Editing a nanobody against a NifU N-terminal domain protein

The target is the NIF system FeS cluster assembly NifU N-terminal domain-containing protein from Bacteria candidate phyla.

Target sequence: MMDLYAENIMDHYKNPRFKGSLSKKSVSVTQKEANHSCGDIMEIDLEIHDENLKNIAWRGEGCAISQSAMSILLEEIKNLPVSEILKLKKEDTYKMLGVPISARRSKCATLSLLTLKNAILKYQNKNLLHFVDILE

Starting nanobody, numbered sequentially along the chain: QLQLVESGGGLVQAGGSMRLSCAASGSGREYGGGWHRQAPGKQRELVAAIRRVPTYYDDSVKGRFTISRDNTKNTVYLQMNSLKVEDTAVYYCAREVSTQGGSLTYWGQGTQVTVSS

A model of the two together, with the target as the first chain:
């Protein structure tokens, strides 16, 4: 069990899904978030049509957990309506990773979710979340 | 590579129930399963999905349809209750595999569901 989840994390770290940038013609929204505790940075481009993500691209710097979490998250949610994505919680991110996440690592594990949700919220002209809104 | 065998389907009266099955064989890092449907003259639409995230249902089927997975049989099921004429469509199983080159979706052959009034 642990070896299978560790292999999945390594695969997504070494072969990240959706990494890159969208063209300016197709981008609906760009959002950048940072975990100031460790210097991790994430930026995401979304192309949103109605309730659906048509295209996704992301880039950033960070530890294996933060990078793999973004890759895994985006693979899991790419076909969901944005309203369902906004309902995701930190526990969903931990479940996707499949390994224990300590309190110390919680921001690394959830930077992906914060960035994704805030991109959608920015597109909808709504108030953005902070880590406290995801971790509490 | 996954090989999919869909079963179930057919004709049912409105208010009835039906269960679709999608058994998979083969190998791959499977991470998701789902059911789509396509009614005549319409685009294929996602009906239900089961992954590590919470289960998804389209609003038109919430409370009536249940998607489930039996890992020992590597089979995804769609239980359809309180069927309506509007549920008439070809239903397609979709199974999703993560690869180093990206995601691949394997589709079933399609199963006709016809709901008569």
């Amino acid at each position: 069990m642990m070896d299978l989840y560790a292999e999945n994390i390594m695969d997504h770290y070494k072969n990240p899904r959706f990494k890159g940038s969208l063209s300016k013609k197709s981008v609906s929204v760009t959002q950048k978030e940072a975990n100031h505790s460790c210097g991790d940075i994430m930026e995401i481009d979304l192309e949103i049509h109605d309730e659906n993500l048509k295209n996704i691209a992301w880039r950033g710097e960070g530890c294996a957990i933060s990078q793999s979490a973004m890759s895994i998250l985006l693979e899991e949610i790419k076909n969901l309506p944005v309203s369902e994505i906004l309902k995701l919680k930190k526990e969903d991110t931990y479940k996707m990773l499949g390994v224990p996440i300590s309190a110390r690592r919680s921001k690394c594990a959830t930077l992906s979710l914060l960035t994704l949700k805030n991109a959608i919220l920015k597109y909808q002209n709504k108030n953005l979340l902070h880590f406290v809104d995801i971790l509490e | 590579q996954l090989q999919l065998v869909e079963s179930g389907g057919g004709l049912v009266q409105a208010g009835g129930s039906m269960r679709l099955s999608c058994a998979a064989s083969g190998s791959g890092r499977e991470y998701g399963g789902g059911w789509h449907r396509q009614a005549p003259g319409k685009q294929r639409e996602l009906v239900a999905a089961i992954r590590r995230v919470p289960t998804y249902y389209d609003d038109s089927v919430k409370g009536r349809f249940t998607i489930s997975r039996d890992n020992t049989k590597n089979t995804v099921y769609l239980q359809m209750n309180s069927l309506k004429v509007e549920d008439t469509a070809v239903y397609y199983c979709a199974r999703e595999v993560s690869t180093q080159g990206g995601s691949l979706t394997y589709w079933g052959q399609g199963t006709q569901v016809t709901v008569s009034s």

All structures and binding outcomes here are computed predictions, not measurements.

Step 1. The starting nanobody, the first reference, receives two edits: tyrosine 31 to histidine in CDR1 and tyrosine 56 to histidine in CDR2. Tyr31 rests against target Glu75 and hydrogen-bonds to target Lys78, while Tyr56 lies across target Leu80, Pro81 and Glu84. The variant ranks far lower, with no reliable model of the complex. The smaller, more polar rings may cover these surfaces less well, but the two effects cannot be separated.

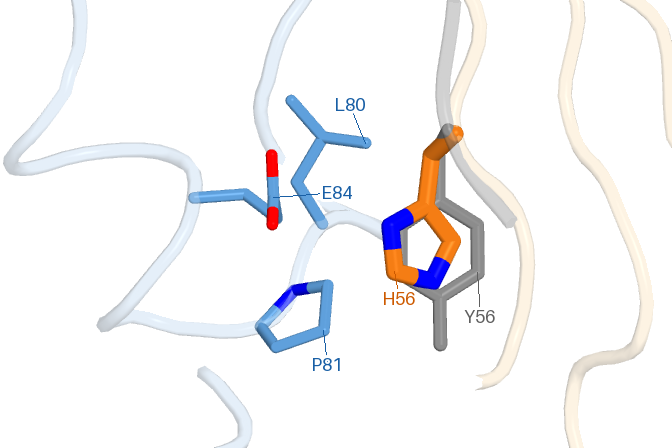
Tyrosine 56 to histidine, with the old side chain in gray, the new one in orange, and target Leu80, Pro81 and Glu84 in blue. Throughout, dashed lines are the polar contacts of just the one model drawn; the text counts only contacts that most of the models share.

Step 2. The edits are arginine 51 to glycine in CDR2 and leucine 104 to isoleucine in CDR3. Arg51 lies against target Glu76 and hydrogen-bonds to its backbone; Leu104 has no lasting target contact. The result is a large predicted loss, and the binding geometry becomes uncertain. Losing the arginine is a plausible cause, though this pair does not isolate it.

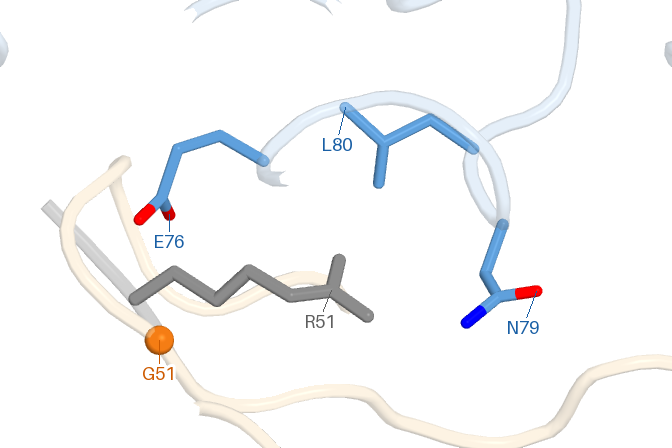
Arginine 51 to glycine, beside target Glu76, Asn79 and Leu80.

Step 3. Arginine 51 to asparagine is paired with glutamate 96 to leucine in CDR3. Arg51 hydrogen-bonds to the backbone of target Glu76, and Glu96 to target Asn79. The design comes out behind in the prediction and cannot be placed reliably. Asparagine may be too short to stand in for arginine, but each edit's share is unknown.

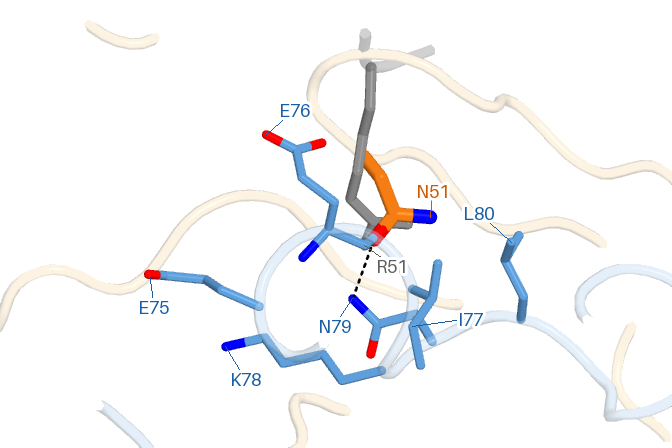
Arginine 51 to asparagine, with the target stretch from Glu75 to Leu80.

Step 4. The edit is threonine 105 to aspartate, at a CDR3 position with no consistent target contact. It is predicted to be strongly deleterious. No dependable complex emerges, and the contacts do not explain the loss.

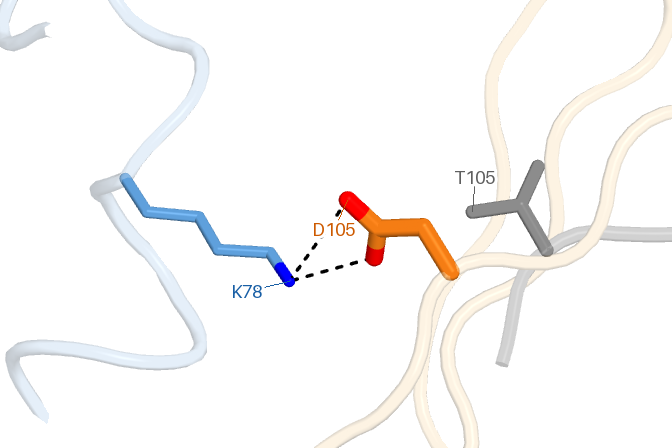
Threonine 105 to aspartate, near target Lys78.

Step 5. Tyrosine 31 to arginine replaces the CDR1 ring that touches target Glu75 and Lys78. This variant falls far behind the reference in the prediction, without a settled position on the target. A positive charge might suit the glutamate, but it could also repel the lysine, and a flexible chain probably replaces the ring's packing poorly.

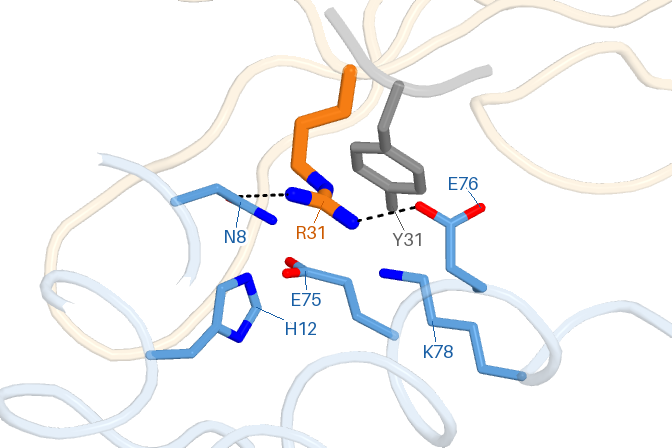
Tyrosine 31 to arginine, among target Asn8, His12, Glu75, Glu76 and Lys78.

Step 6. Arginine 51 to alanine puts a methyl group in place of the side chain that meets target Glu76. The predicted loss is large, and the modelled complex is unreliable. This single edit suggests that the arginine's reach, hydrogen bonding or charge matters here.

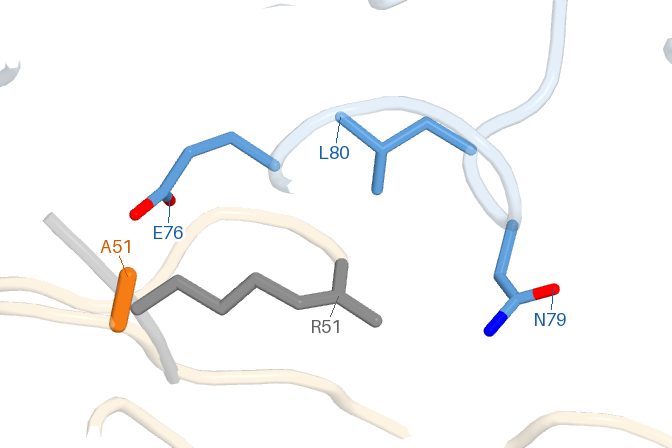
Arginine 51 to alanine, overlaid on the reference pose, with target Glu76, Asn79 and Leu80.

Step 7. In CDR1, the edit is arginine 29 to threonine. Arg29 only grazes target Leu4, Glu7, Asn8 and Asp11. The variant ranks lower, and its placement is uncertain. Such light contact explains little, although the arginine may offer longer-range attraction to the acidic residues in this patch.

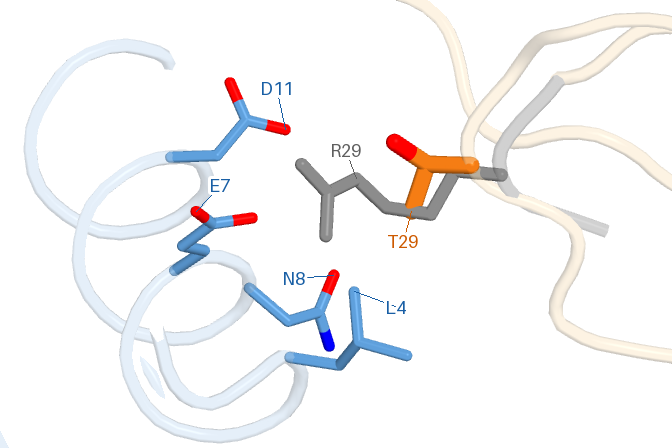
Arginine 29 to threonine, near target Leu4, Glu7, Asn8 and Asp11.

Step 8. Arginine 51 to glycine is now made alone, at the position facing target Glu76. It is predicted to be very harmful and yields no trustworthy complex. The edit is therefore enough to produce a loss like that of step 2, probably by removing the same contacts that alanine does.

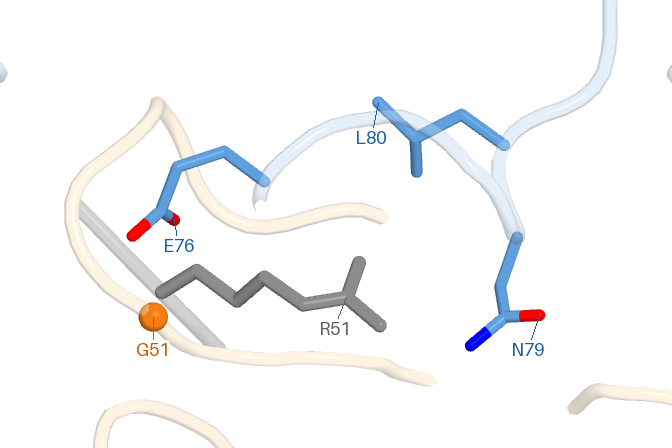
Arginine 51 to glycine, shown with target Glu76, Asn79 and Leu80.

Step 9. Tyrosine 31 to histidine is combined with arginine 52 to tryptophan in CDR2. Tyr31 contacts target Glu75 and Lys78; Arg52 engages target Glu76 through packing, a salt bridge and a hydrogen bond from its own backbone. The pair ranks far lower, with no clear binding mode. Tryptophan cannot keep the salt bridge, but either edit could be responsible. The starting nanobody is still the reference.

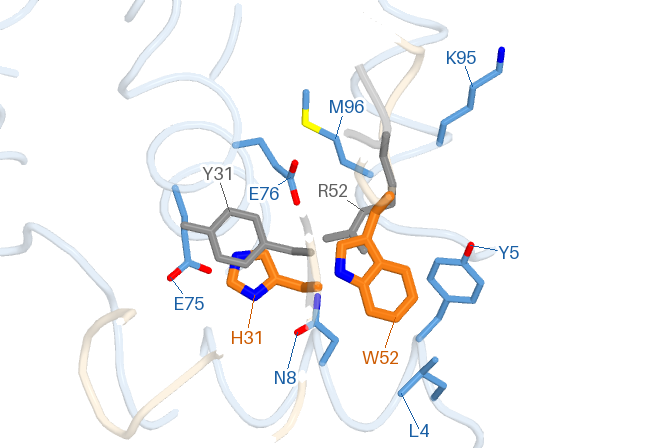
Arginine 52 to tryptophan and tyrosine 31 to histidine, with target residues including Glu75, Glu76, Lys95 and Met96.

Step 10. Two CDR3 edits come together: glutamine 100 to proline and threonine 105 to aspartate. Gln100 leans on target Asn15, and Thr105 has no regular target partner. The design comes out far ahead in the prediction and becomes the reference. Pro100 keeps the Asn15 contact, while Asp105 forms a salt bridge with target Lys78 and a hydrogen bond to target Asn79. Target Glu75 gains a hydrogen bond from binder Tyr31 to its backbone, a salt bridge with binder Arg52 and packing from binder Ser103, while binder Pro54 leaves target Asp92. Since the aspartate alone ranks far lower in step 4, proline may shape the loop so that the charge becomes useful, but proline is not tested alone.

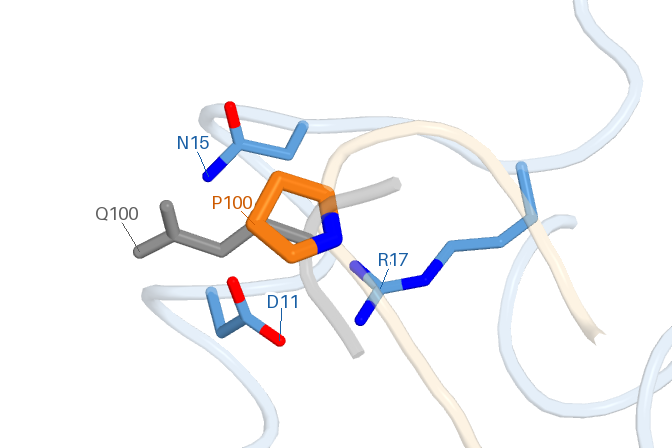
Glutamine 100 to proline, beside target Asp11, Asn15 and Arg17.

Step 11. The edits are valine 53 to alanine in CDR2 and threonine 99 to valine in CDR3. Val53 sits against target Glu76, Asp92 and Met96, with its backbone hydrogen-bonded to that glutamate; the Thr99 backbone bonds to target Arg17. A large predicted loss follows, leaving the new contacts undefined. Reduced packing at position 53 or altered loop geometry at 99 could each contribute.

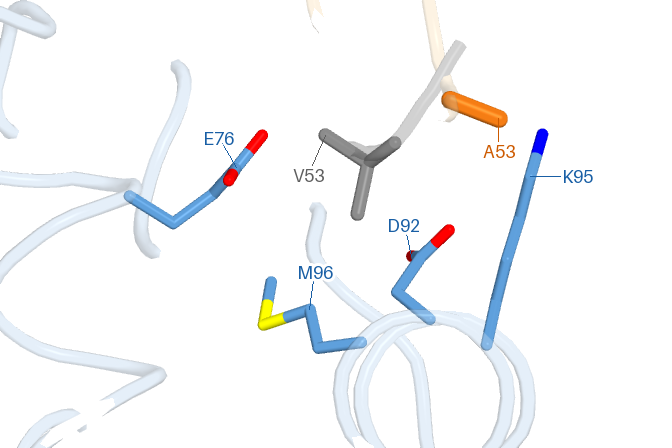
Valine 53 to alanine, overlaid on the reference pose, with target Glu76, Asp92, Lys95 and Met96.

Step 12. Arginine 51 to glycine is applied to the current reference, where Arg51 still touches target Glu76 and bonds to its backbone. The variant again ranks far lower and lacks a credible placement. The revised CDR3 apparently cannot compensate for the missing side chain.

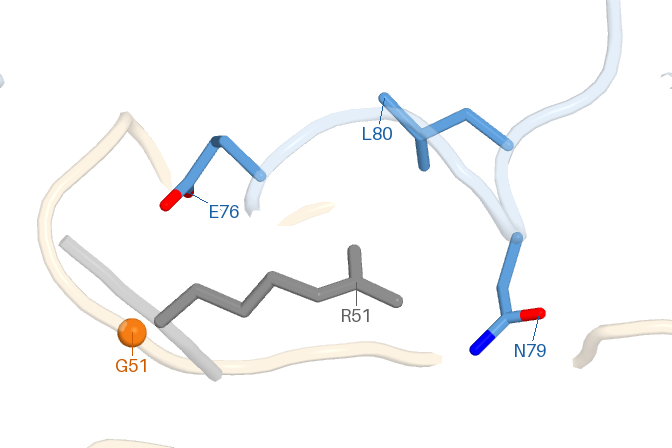
Arginine 51 to glycine, superimposed on the reference pose, with target Glu76, Asn79 and Leu80.

Step 13. Arginine 29 to leucine changes a CDR1 residue that now hydrogen-bonds to target Asn8. The edit is predicted to be strongly deleterious, and the complex is poorly defined. Leucine, like threonine, lacks the long, positively charged side chain that this polar, acidic patch appears to favor.

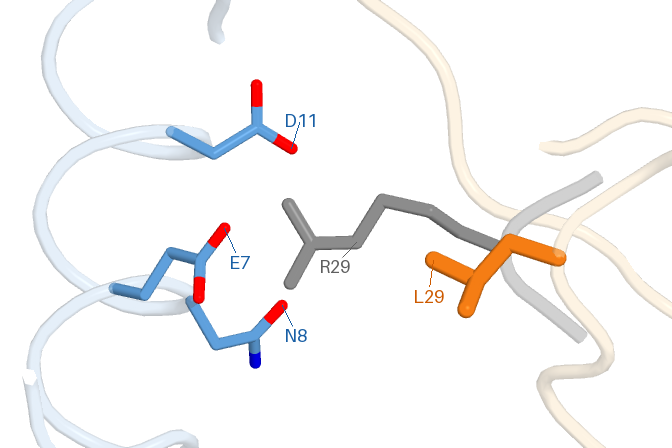
Arginine 29 to leucine, overlaid on the reference pose, with target Glu7, Asn8 and Asp11.

Step 14. In CDR3, the edit is serine 103 to glycine. Ser103 fits against target Phe18 and Glu75 and hydrogen-bonds to target Lys78. The design comes out behind in the prediction. Gly103 only brushes target Glu75 and Lys78, and binder Val53 loses its packing and backbone hydrogen bond with target Glu76. The lost side chain and added flexibility may loosen the fit beyond CDR3.

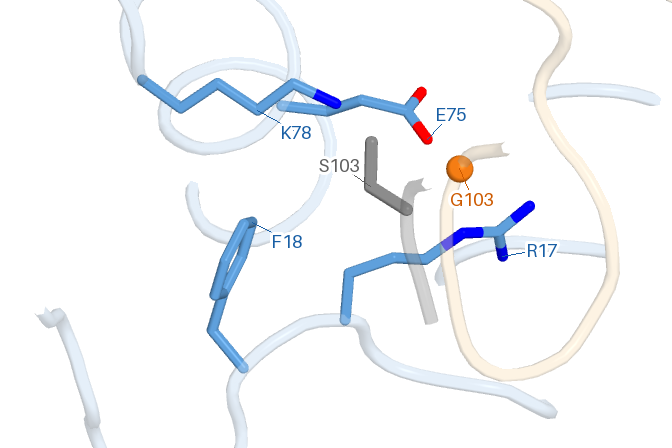
Serine 103 to glycine, with target Arg17, Phe18, Glu75 and Lys78.

Step 15. Tyrosine 31 to lysine replaces the ring that lies on target Glu75 and now bonds to its backbone. The predicted loss is large, with no dependable binding geometry. Together with step 5, this suggests that positive charge is no substitute for tyrosine's shape and hydroxyl, even beside a glutamate.

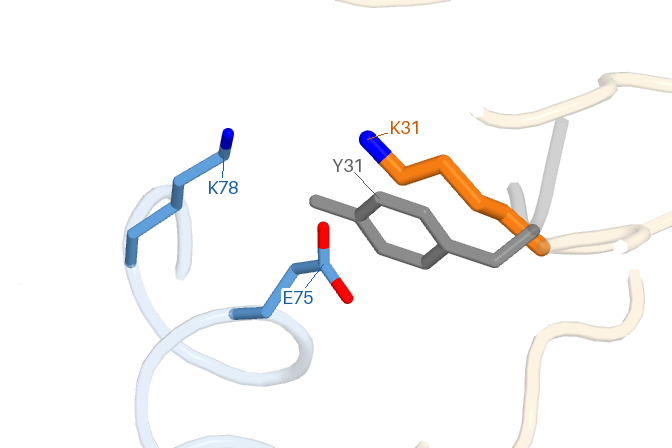
Tyrosine 31 to lysine, next to target Glu75 and Lys78.

Step 16. Glutamate 96 to leucine is made alone, replacing the CDR3 side chain that hydrogen-bonds to target Asn79. It is predicted to be beneficial and joins the reference. Leu96 itself makes no persistent target contact. Binder Arg51 gains a hydrogen bond to the backbone of target Lys78, and binder Val53 and Pro54 settle against target Leu88 and Asp92, respectively. Meanwhile, binder Arg52 loses its salt bridge to target Glu75, Val53 its packing with target Glu76, and Asp105 its bond to target Asn79. The gain seems indirect, perhaps a reseating of CDR2, and it points to the arginine edit as the likelier liability in step 3.

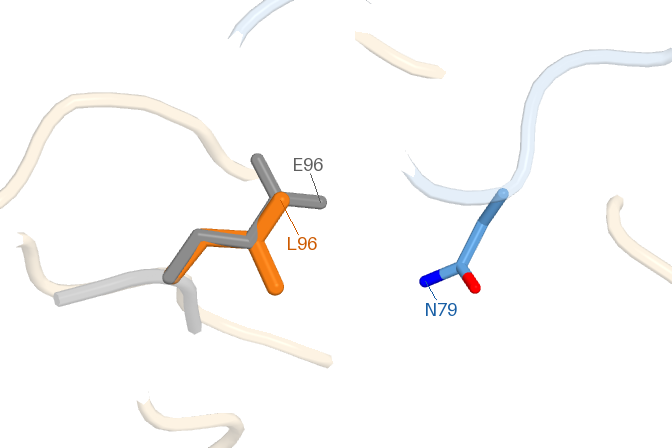
Glutamate 96 to leucine, near target Asn79.

Step 17. Serine 98 to tyrosine alters a CDR3 residue that hydrogen-bonds to target Arg17 and Glu75. The variant ranks far lower, and no convincing complex is modelled. Tyrosine keeps a hydroxyl, but its ring probably crowds the site and carries that group beyond its partners.

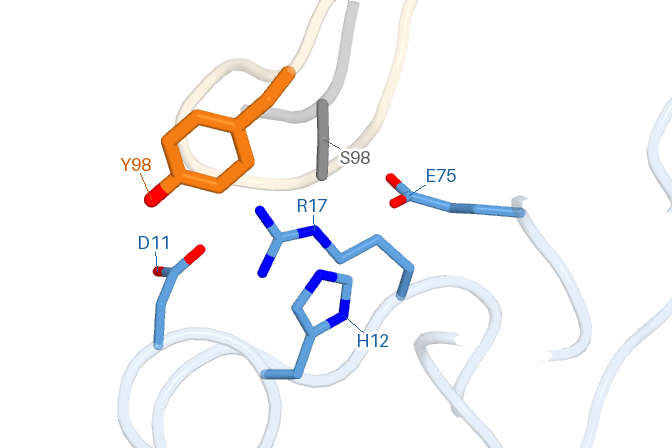
Serine 98 to tyrosine, overlaid on the reference pose, with target Asp11, His12, Arg17 and Glu75.

Step 18. In CDR2, proline 54 to leucine replaces a residue resting against target Asp92. The edit brings a large predicted gain and is kept. Leu54 nestles against target Glu76 and Leu88, and its backbone hydrogen-bonds to that glutamate. Binder Arg52 recovers its salt bridge with target Glu75 but stops packing against target Glu76. Binder Val53 trades target Leu88 for Lys95, and binder Ser103 gains contact with target Phe18. Leucine likely helps both by adding hydrophobic reach and by supplying the backbone NH that proline lacks.

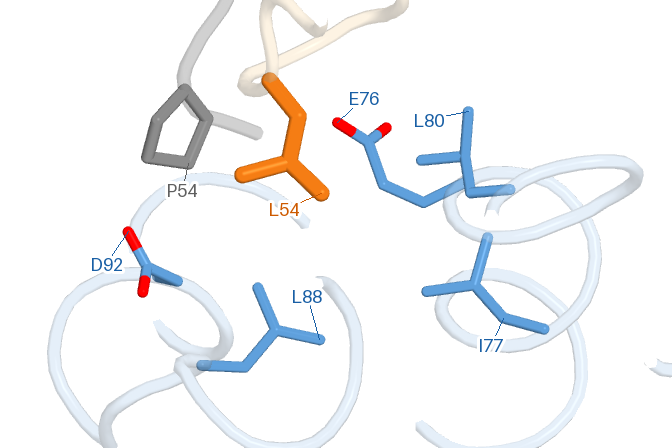
Proline 54 to leucine, among target Glu76, Ile77, Leu80, Leu88 and Asp92.

The best design carries proline 54 to leucine, glutamate 96 to leucine, glutamine 100 to proline and threonine 105 to aspartate. It ranks far higher than the starting nanobody, and its interface is predicted with confidence.

Final sequence: QLQLVESGGGLVQAGGSMRLSCAASGSGREYGGGWHRQAPGKQRELVAAIRRVLTYYDDSVKGRFTISRDNTKNTVYLQMNSLKVEDTAVYYCARLVSTPGGSLDYWGQGTQVTVSS

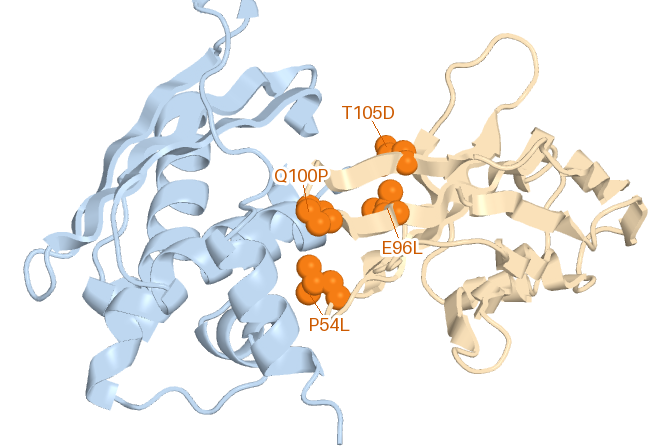
The final complex, with the target in pale blue, the binder in pale orange and the side chains that differ from the start as orange spheres.

The predictions favor a binder centered on the target's helical Glu75 and Glu76 and the nearby loop residue Lys78. In CDR2, they favor Arg51 reaching the target backbone, Arg52 pairing with target Glu75, and a main chain from 52 to 54 that hydrogen-bonds to target Glu76. Hydrophobic Leu54 covers target Leu88, Val53 meets target Lys95 and Met96, and Tyr56 spans target Leu80, Pro81 and Glu84, although positions 52, 53 and 56 are edited only in pairs. In CDR1, the preference is for aromatic Tyr31 and positively charged Arg29.

In CDR3, the predictions favor small, polar serines at 98 and 103, leucine over glutamate at 96, and Pro100 together with an Asp105 that pairs with target Lys78. They argue against shortening Arg51, neutralizing Arg29, placing a basic residue at 31, adding bulk at 98, removing the side chain at 103, or introducing Asp105 without the accompanying proline.